# Designing a nanobody against a Pontibacter KTSC domain-containing protein

The target is a KTSC domain-containing protein from Pontibacter.

Target sequence: MNLNQFNRQPLEQRTDLILRHGTYLAVRYRSQYVIRLYHFNSFFAEVWFEPRRDRFVLARSLCNHTGLHPYLDQVNISDILQQ

Starting nanobody, numbered sequentially along the chain: EVQLVESGGGLVQPGRSLTLSCAASGFTISYYPMGWYRQAPGKQRELVAAILNGVTKYADSVKGRFTISRDNAKNSIYLQMNSLRPEDTALYYCARNLTGDWGSFTVWGQGTQVTVSS

Folding the sequences together gives this model.
């Protein structure tokens, strides 16, 4: 599944794909959300979780390296590129 | 109704093996970092092993002896404990984690006692 095919899926399907098949890389926090970074197929994706409501609210691909900046202290760029 | 139920603890002699089981209900375990933790009397709770898609992690004290595994069909995780030592004596907890850390977002089971003694 390429990036375009992924982006056309409904939220529930995108979330399930990343959570079941993605490789977990890192975490960040924003407001009430816990945000996990994954590598899935050939792209990076975030899954947003709302702990107060115990639900996933967003699953999105990262289109460029700018989206990775919040994670650089947790993620080895060399390891990611070799995967 | 998120629940985690541990089983398989007991009294065993040093050098023996034991398998712990954790059955989860109310959520899909493959969606979350899952782990085994232990707490010995007078000590802080510590990570033993954790699993999430593509990643496993072990405490240095158990590497090569313990193995975490997951069975998505049974919505369960397991801890195979080999070459048990007296210092492995502890209350073992299954936990759902949200972030891969041990913070405020962790859901805990009740624990199962493992005692390693002659």
């Amino acid at each position: 599944m390429n990036l375009n095919q992924f982006n056309r899926q409904p939220l529930e399907q995108r979330t399930d794909l990343i959570l079941r098949h993605g490789t977990y890389l890192a975490v960040r926090y924003r407001s009430q959300y816990v945000i996990r970074l994954y590598h899935f197929n050939s792209f990076f994706a975030e899954v947003w979780f709302e702990p107060r409501r115990d639900r996933f609210v967003l699953a999105r691909s990262l289109c460029n390296h700018t989206g990775l900046h919040p994670y650089l202290d947790q993620v080895n760029i060399s390891d990611i590129l070799q995967q | 109704e998120v629940q985690l139920v541990e089983s398989g603890g007991g009294l065993v002699q040093p050098g023996r093996s034991l398998t712990l089981s954790c059955a989860a209900s109310g959520f899909t375990i493959s969606y979350y970092p899952m782990g085994w933790y232990r707490q010995a009397p007078g000590k802080q709770r510590e990570l033993v092993a954790a699993i999430l898609n593509g990643v496993t992690k072990y405490a240095d004290s158990v590497k090569g002896r313990f193995t975490i595994s997951r069975d998505n069909a049974k919505n369960s995780i397991y801890l195979q404990m080999n070459s048990l030592r007296p210092e492995d004596t502890a209350l073992y907890y299954c936990a759902r984690n949200l972030t891969g850390d041990w913070g405020s977002f962790t859901v805990w089971g009740q624990g199962t006692q493992v005692t390693v003694s002659s």

All structures and binding effects described here are computed predictions, and none has been measured.

## The binder's CDR loops and the target surface

What happens when the starting binder receives Thr28Gln in CDR1 and Thr99Val in CDR3?

Result: The pair is predicted to be damaging, so the starting sequence remains the working design. Binder Thr28 only grazes target Arg20, whereas Thr99 rests against target Val27, Tyr29 and Val34 and hydrogen-bonds to Tyr29. Valine keeps threonine's shape but lacks its hydroxyl. That may matter, but the mutant has no reliable modelled pose, and neither mutation is tested alone.

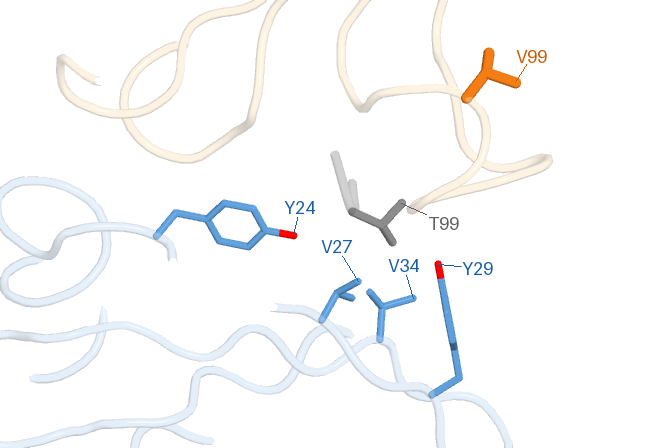
Thr99Val overlaid on the earlier pose near target Tyr24, Val27, Tyr29 and Val34, with the old side chain gray, the new one orange and target residues blue. The close-ups each come from a single predicted structure, whose polar contacts are dashed; only those that persist from model to model count as bonds in the text.

How does the binder fare with Tyr32Leu in CDR1 and Asn53Arg in CDR2?

Result: This combination is also predicted to be damaging. In the working design, Tyr32 lies against target Phe49 and Phe56, and Asn53 hydrogen-bonds to the backbone of target Leu19. The mutant gives up an aromatic ring and gains a long, positive side chain. It cannot be placed confidently, and either change could be responsible.

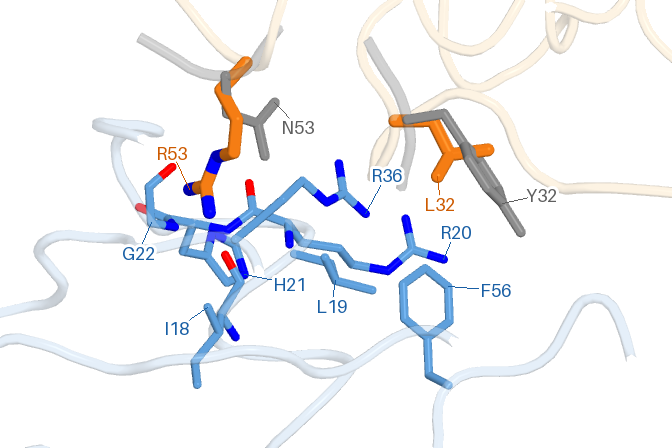
Tyr32Leu and Asn53Arg overlaid on the earlier pose, with target Leu19, Arg20, Arg36 and Phe56.

What does Asn53Leu do by itself?

Result: The predicted effect is damaging. Leucine cannot reproduce asparagine's hydrogen bond to the backbone of target Leu19, and its bulkier, nonpolar side chain may fit poorly beside that polar backbone. With no dependable pose for the mutant, this remains an inference.

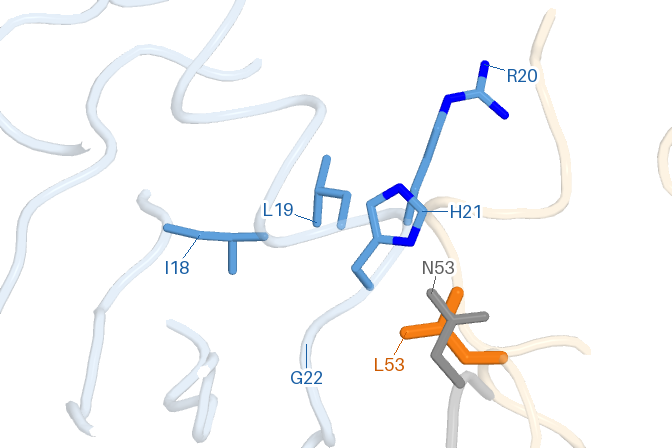
Asn53Leu overlaid on the earlier pose beside target residues Ile18 through Gly22.

What follows from Tyr31Asn in CDR1?

Result: The mutation is predicted to be damaging. Binder Tyr31 hydrogen-bonds to target Asp16 and nestles among Asp16, Leu19, Arg20 and Phe56, while its backbone bonds to target Arg36. Asparagine is polar too, but is probably too short to fill the ring's place. How the mutant would sit is uncertain.

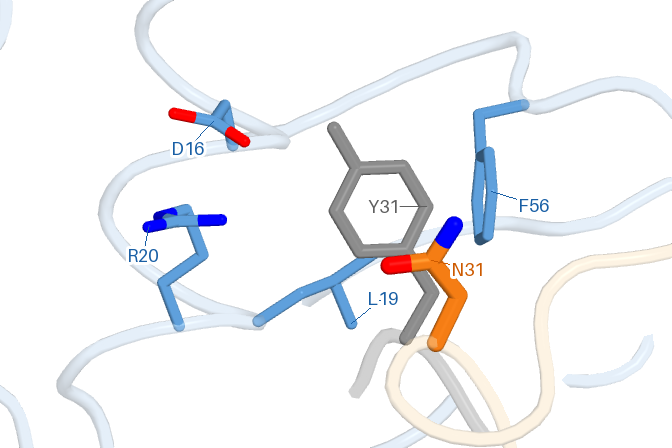
Tyr31Asn with target Asp16, Leu19, Arg20 and Phe56.

How does Asn53Asp compare with the working design?

Result: It is predicted to be damaging, and no convincing pose emerges. Aspartate is about the size of asparagine, but replaces a hydrogen-bond donor with a negative charge. That charge may be unwelcome near the backbone carbonyl oxygens around target Leu19.

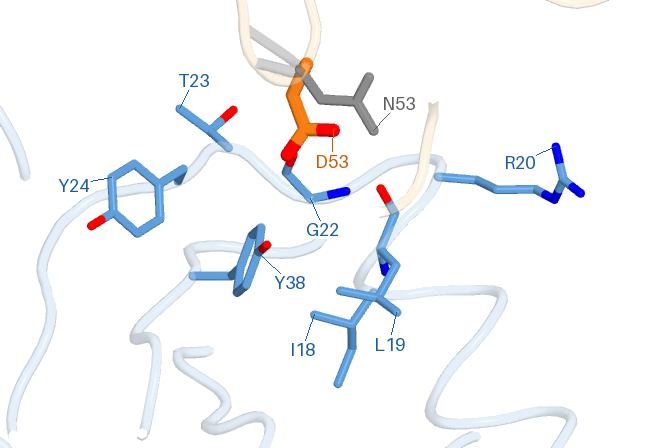
Asn53Asp overlaid on the earlier pose near target Leu19, Gly22, Tyr24 and Tyr38.

What is the combined effect of Tyr31Thr, Asn53Val and Thr99Gly?

Result: Together they are predicted to be damaging, and the working design is still the starting sequence. The mutant removes the ring that meets target Asp16 and Phe56, the amide beside target Leu19 and the side chain against target Val27 and Tyr29. Its placement is unresolved, and the cost cannot be divided among the three loops.

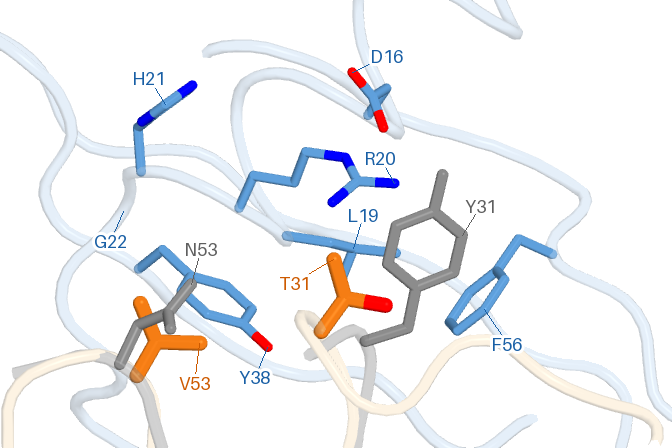
Tyr31Thr and Asn53Val overlaid on the earlier pose, with target Asp16, Leu19, Arg20, Gly22 and Phe56.

## Around target Phe49, Asp54 and Phe56

What does Tyr32Met do to the binder?

Result: Methionine here is predicted to be damaging. It is hydrophobic, but its flexible chain lacks the flat face that binder Tyr32 presents to target Phe49 and Phe56. Although the mutant gives no trustworthy pose, the outcome suggests that hydrophobicity alone is insufficient.

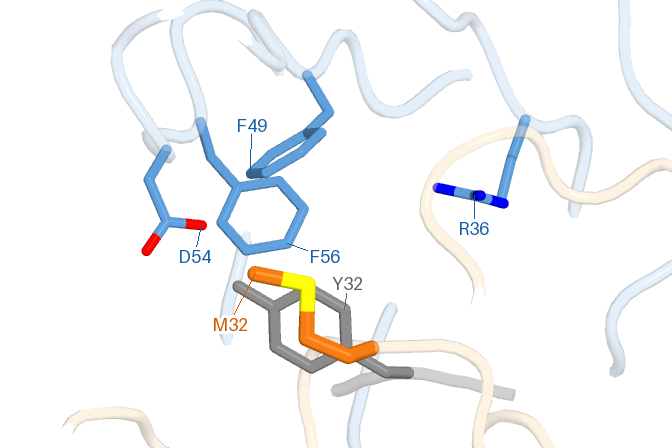
Tyr32Met with target Arg36, Phe49, Asp54 and Phe56.

What does Tyr32Phe do at the same position?

Result: The mutation is predicted to be advantageous, and Phe32 enters the working design. Like tyrosine, it sits against target Phe49 and Phe56, while elsewhere binder Thr99 loses touch with target Val34. No new contact explains the gain. One possibility is that this patch prefers a ring without a hydroxyl, which is costly to remove from water.

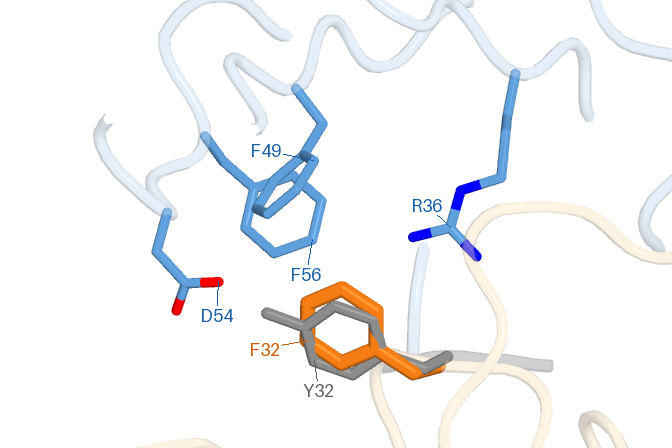
Tyr32Phe with target Arg36, Phe49, Asp54 and Phe56.

How does the new working design respond to Phe32Leu?

Result: The change is predicted to be severely damaging. Leucine is smaller than phenylalanine and is not planar, so it probably cannot match the ring's fit against target Phe49 and Phe56. The mutant has no well-defined position on the target.

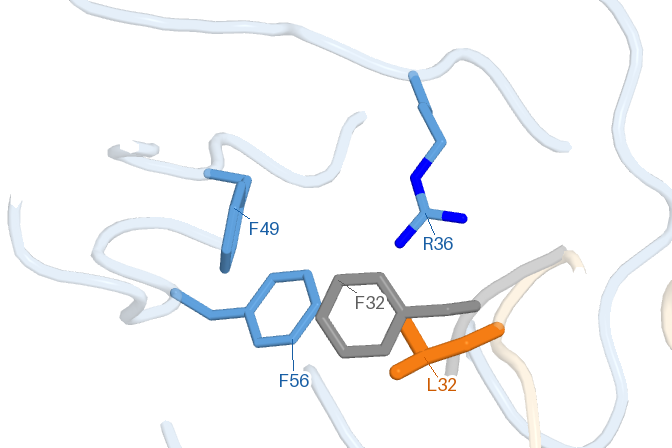
Phe32Leu overlaid on the earlier pose near target Arg36, Phe49 and Phe56.

And how does it respond to Phe32Ile?

Result: Isoleucine is likewise predicted to be strongly damaging, again without a reliable pose. Branching closer to the backbone appears to be no substitute for an aromatic ring against target Phe49 and Phe56. Binder Phe32 stays.

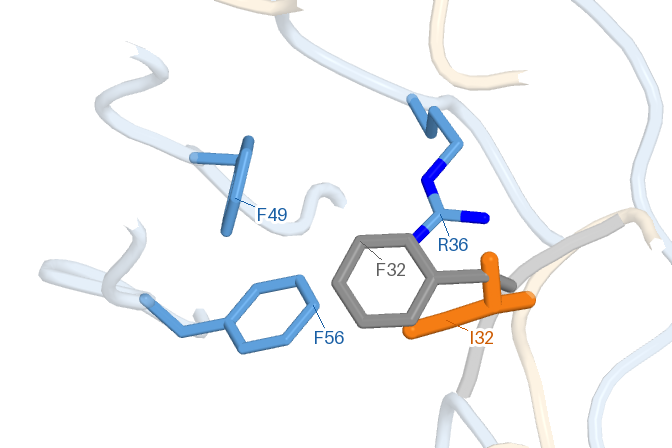
Phe32Ile overlaid on the earlier pose near target Arg36, Phe49 and Phe56.

What comes of Arg96Val in CDR3?

Result: A severely damaging effect is predicted. Binder Arg96 forms a salt bridge with target Asp54, and valine has neither the charge nor the reach to replace it. The mutant cannot be positioned with confidence, which is consistent with this charge pair helping to anchor the loop.

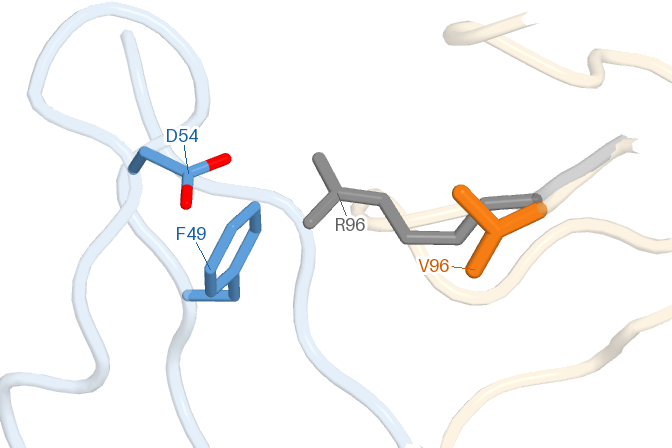
Arg96Val overlaid on the earlier pose, with target Phe49 and Asp54.

What comes of Leu98Ile in the same loop?

Result: An advantageous effect is predicted, and Ile98 is carried forward with Phe32. In the preceding design, Leu98 touches target Val34, Phe49 and Pro51, whereas isoleucine keeps Val34 and Phe49. The contacts alone do not account for the improvement. Isoleucine's branching may restrain the loop or suit the shape of this nonpolar surface.

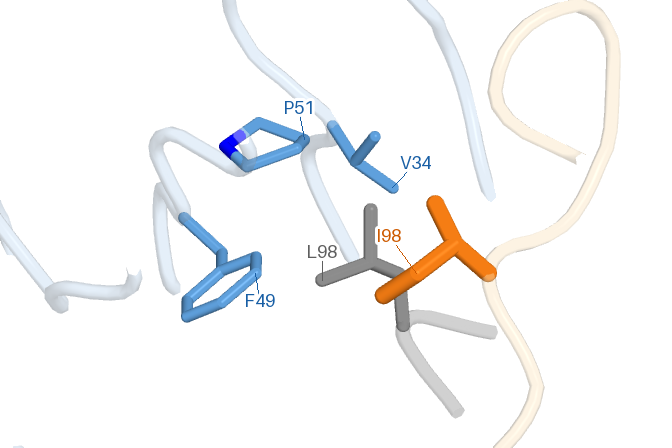
Leu98Ile with target Val34, Phe49 and Pro51.

## Along target Asp16 to Tyr24

With Phe32 and Ile98 in the binder, what does Asn53Asp do?

Result: In this setting it is predicted to be strongly damaging. Binder Asn53 now hydrogen-bonds to the backbone of target Leu19 and Gly22. The mutant's pose is again uncertain, but a carboxylate facing backbone oxygens remains a plausible source of trouble.

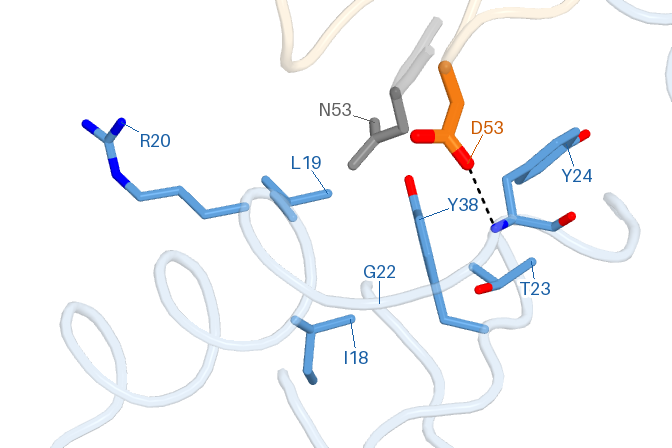
Asn53Asp near target Leu19, Gly22, Tyr24 and Tyr38.

How do Tyr31Phe and the CDR2 mutation Val55Gln fare together?

Result: The pair is predicted to be damaging and is not kept. Binder Phe31 still meets target Leu19, Arg20 and Phe56 and keeps its backbone bond to Arg36, but loses both the hydrogen bond and the packing with target Asp16. Binder Gln55 brushes target Thr23 and Tyr24, where valine had no lasting contact. Elsewhere, binder Ile98 gains contact with target Pro51, and Thr99 with target Val34. The missing tyrosine hydroxyl is a likely cause of the setback, though a contribution from Gln55 cannot be excluded.

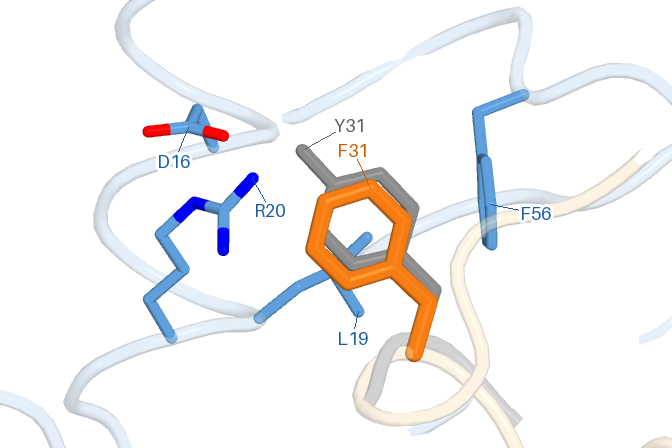
Tyr31Phe with target Asp16, Leu19, Arg20 and Phe56.

## The margins of the interface

What happens when CDR3 takes Asn97Asp and Trp102Phe?

Result: These mutations are predicted to be advantageous, and both join the working design. Neither position consistently touches the target before or after. Between them, however, binder Ile98 gains contact with target Pro51, and Thr99 gains a backbone hydrogen bond to target Tyr24. The mutations may act indirectly by adjusting the loop's shape, and neither can be credited separately.

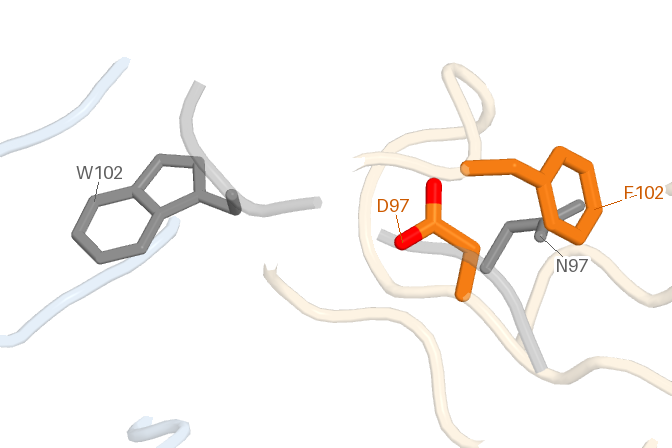
Asn97Asp and Trp102Phe, with the old binder overlaid on the new pose and no target residue near enough to draw.

What happens with Ser30Asp, Asn53Gly and Phe105Val, one in each CDR?

Result: The set is predicted to be advantageous, and all three are carried forward. Binder Ser30 hydrogen-bonds to target Arg20, whereas Asp30 lies against it and forms a salt bridge. Gly53 gives up asparagine's bonds to the backbone of target Leu19 and Gly22, and Val105 loses phenylalanine's contacts with target Val34 and Pro51. The binder also shifts, and Ile98 loses a backbone hydrogen bond to target Arg36.

The new charge pair may outweigh these losses, and glycine may avoid the bulk or charge of the other replacements at position 53. No mutation is isolated, but the Asn53 hydrogen bonds appear dispensable in this combination.

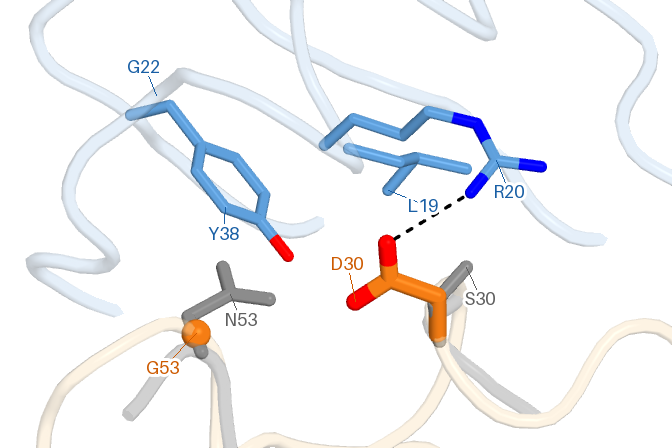
Ser30Asp and Asn53Gly with target Leu19, Arg20, Gly22 and Tyr38.

## The face of the target's strands

How does Thr99Leu affect this working design?

Result: It is predicted to be severely damaging. Binder Thr99 contacts target Val27 and Tyr29 and makes a backbone hydrogen bond to target Tyr24. Leucine keeps Tyr29 and reaches target Val34, but loses Val27 and the hydrogen bond. Binder Asp30 also stops packing against target Arg20. The larger side chain may push the loop out of its close fit.

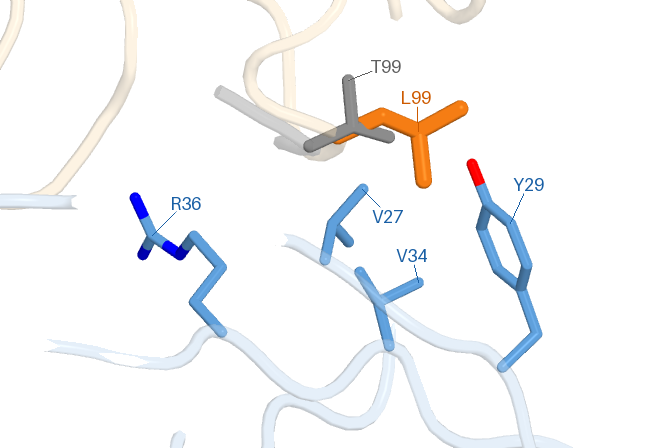
Thr99Leu with target Val27, Tyr29, Val34 and Arg36.

What does Phe32Leu do now that the surrounding loops have changed?

Result: Once more it is predicted to be strongly damaging, with no dependable pose. Binder Phe32 still rests on target Phe49 and Phe56 in the working design, and the intervening mutations do not seem to have eased the need for its ring.

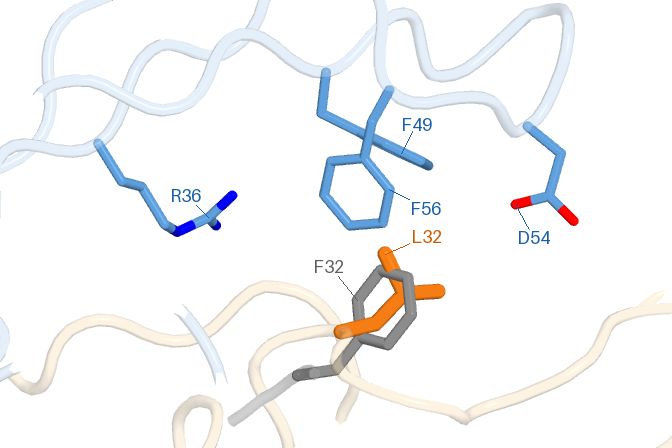
Phe32Leu with target Arg36, Phe49, Asp54 and Phe56.

## The whole interface

The best design carries Ser30Asp, Tyr32Phe, Asn53Gly, Asn97Asp, Leu98Ile, Trp102Phe and Phe105Val. Together these are predicted to be highly advantageous relative to the start, and the interface is modelled with confidence.

Final sequence: EVQLVESGGGLVQPGRSLTLSCAASGFTIDYFPMGWYRQAPGKQRELVAAILGGVTKYADSVKGRFTISRDNAKNSIYLQMNSLRPEDTALYYCARDITGDFGSVTVWGQGTQVTVSS

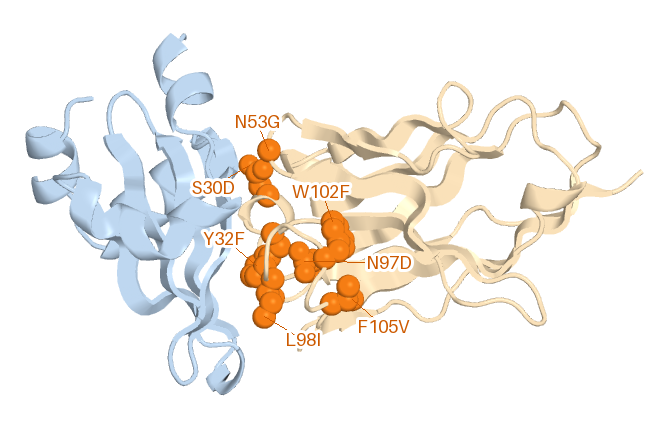
The final complex, with the target pale blue, the binder pale orange and side chains that differ from the start shown as orange spheres.

The predictions favor a binder with two distinct aromatic residues in CDR1. Position 31 suits tyrosine, which both packs among target Leu19, Arg20 and Phe56 and hydrogen-bonds to target Asp16. Position 32 suits phenylalanine, set against target Phe49 and Phe56. In CDR3, they favor positive Arg96 opposite target Asp54, branched Ile98 on target Val34, Phe49 and Pro51, and compact Thr99 beside target Tyr24, Val27 and Tyr29.

Negative Asp30 opposite target Arg20 is supported only together with Gly53 and Val105, and binder Asp97 and Phe102 only as a pair. Binder Leu52 meets target Tyr24 in both the starting and final designs, but no alternative is tested.

The predictions argue against nonaromatic residues at binder positions 31 and 32, leucine or aspartate at 53, a short uncharged residue such as valine at 96, and the added bulk of leucine at 99.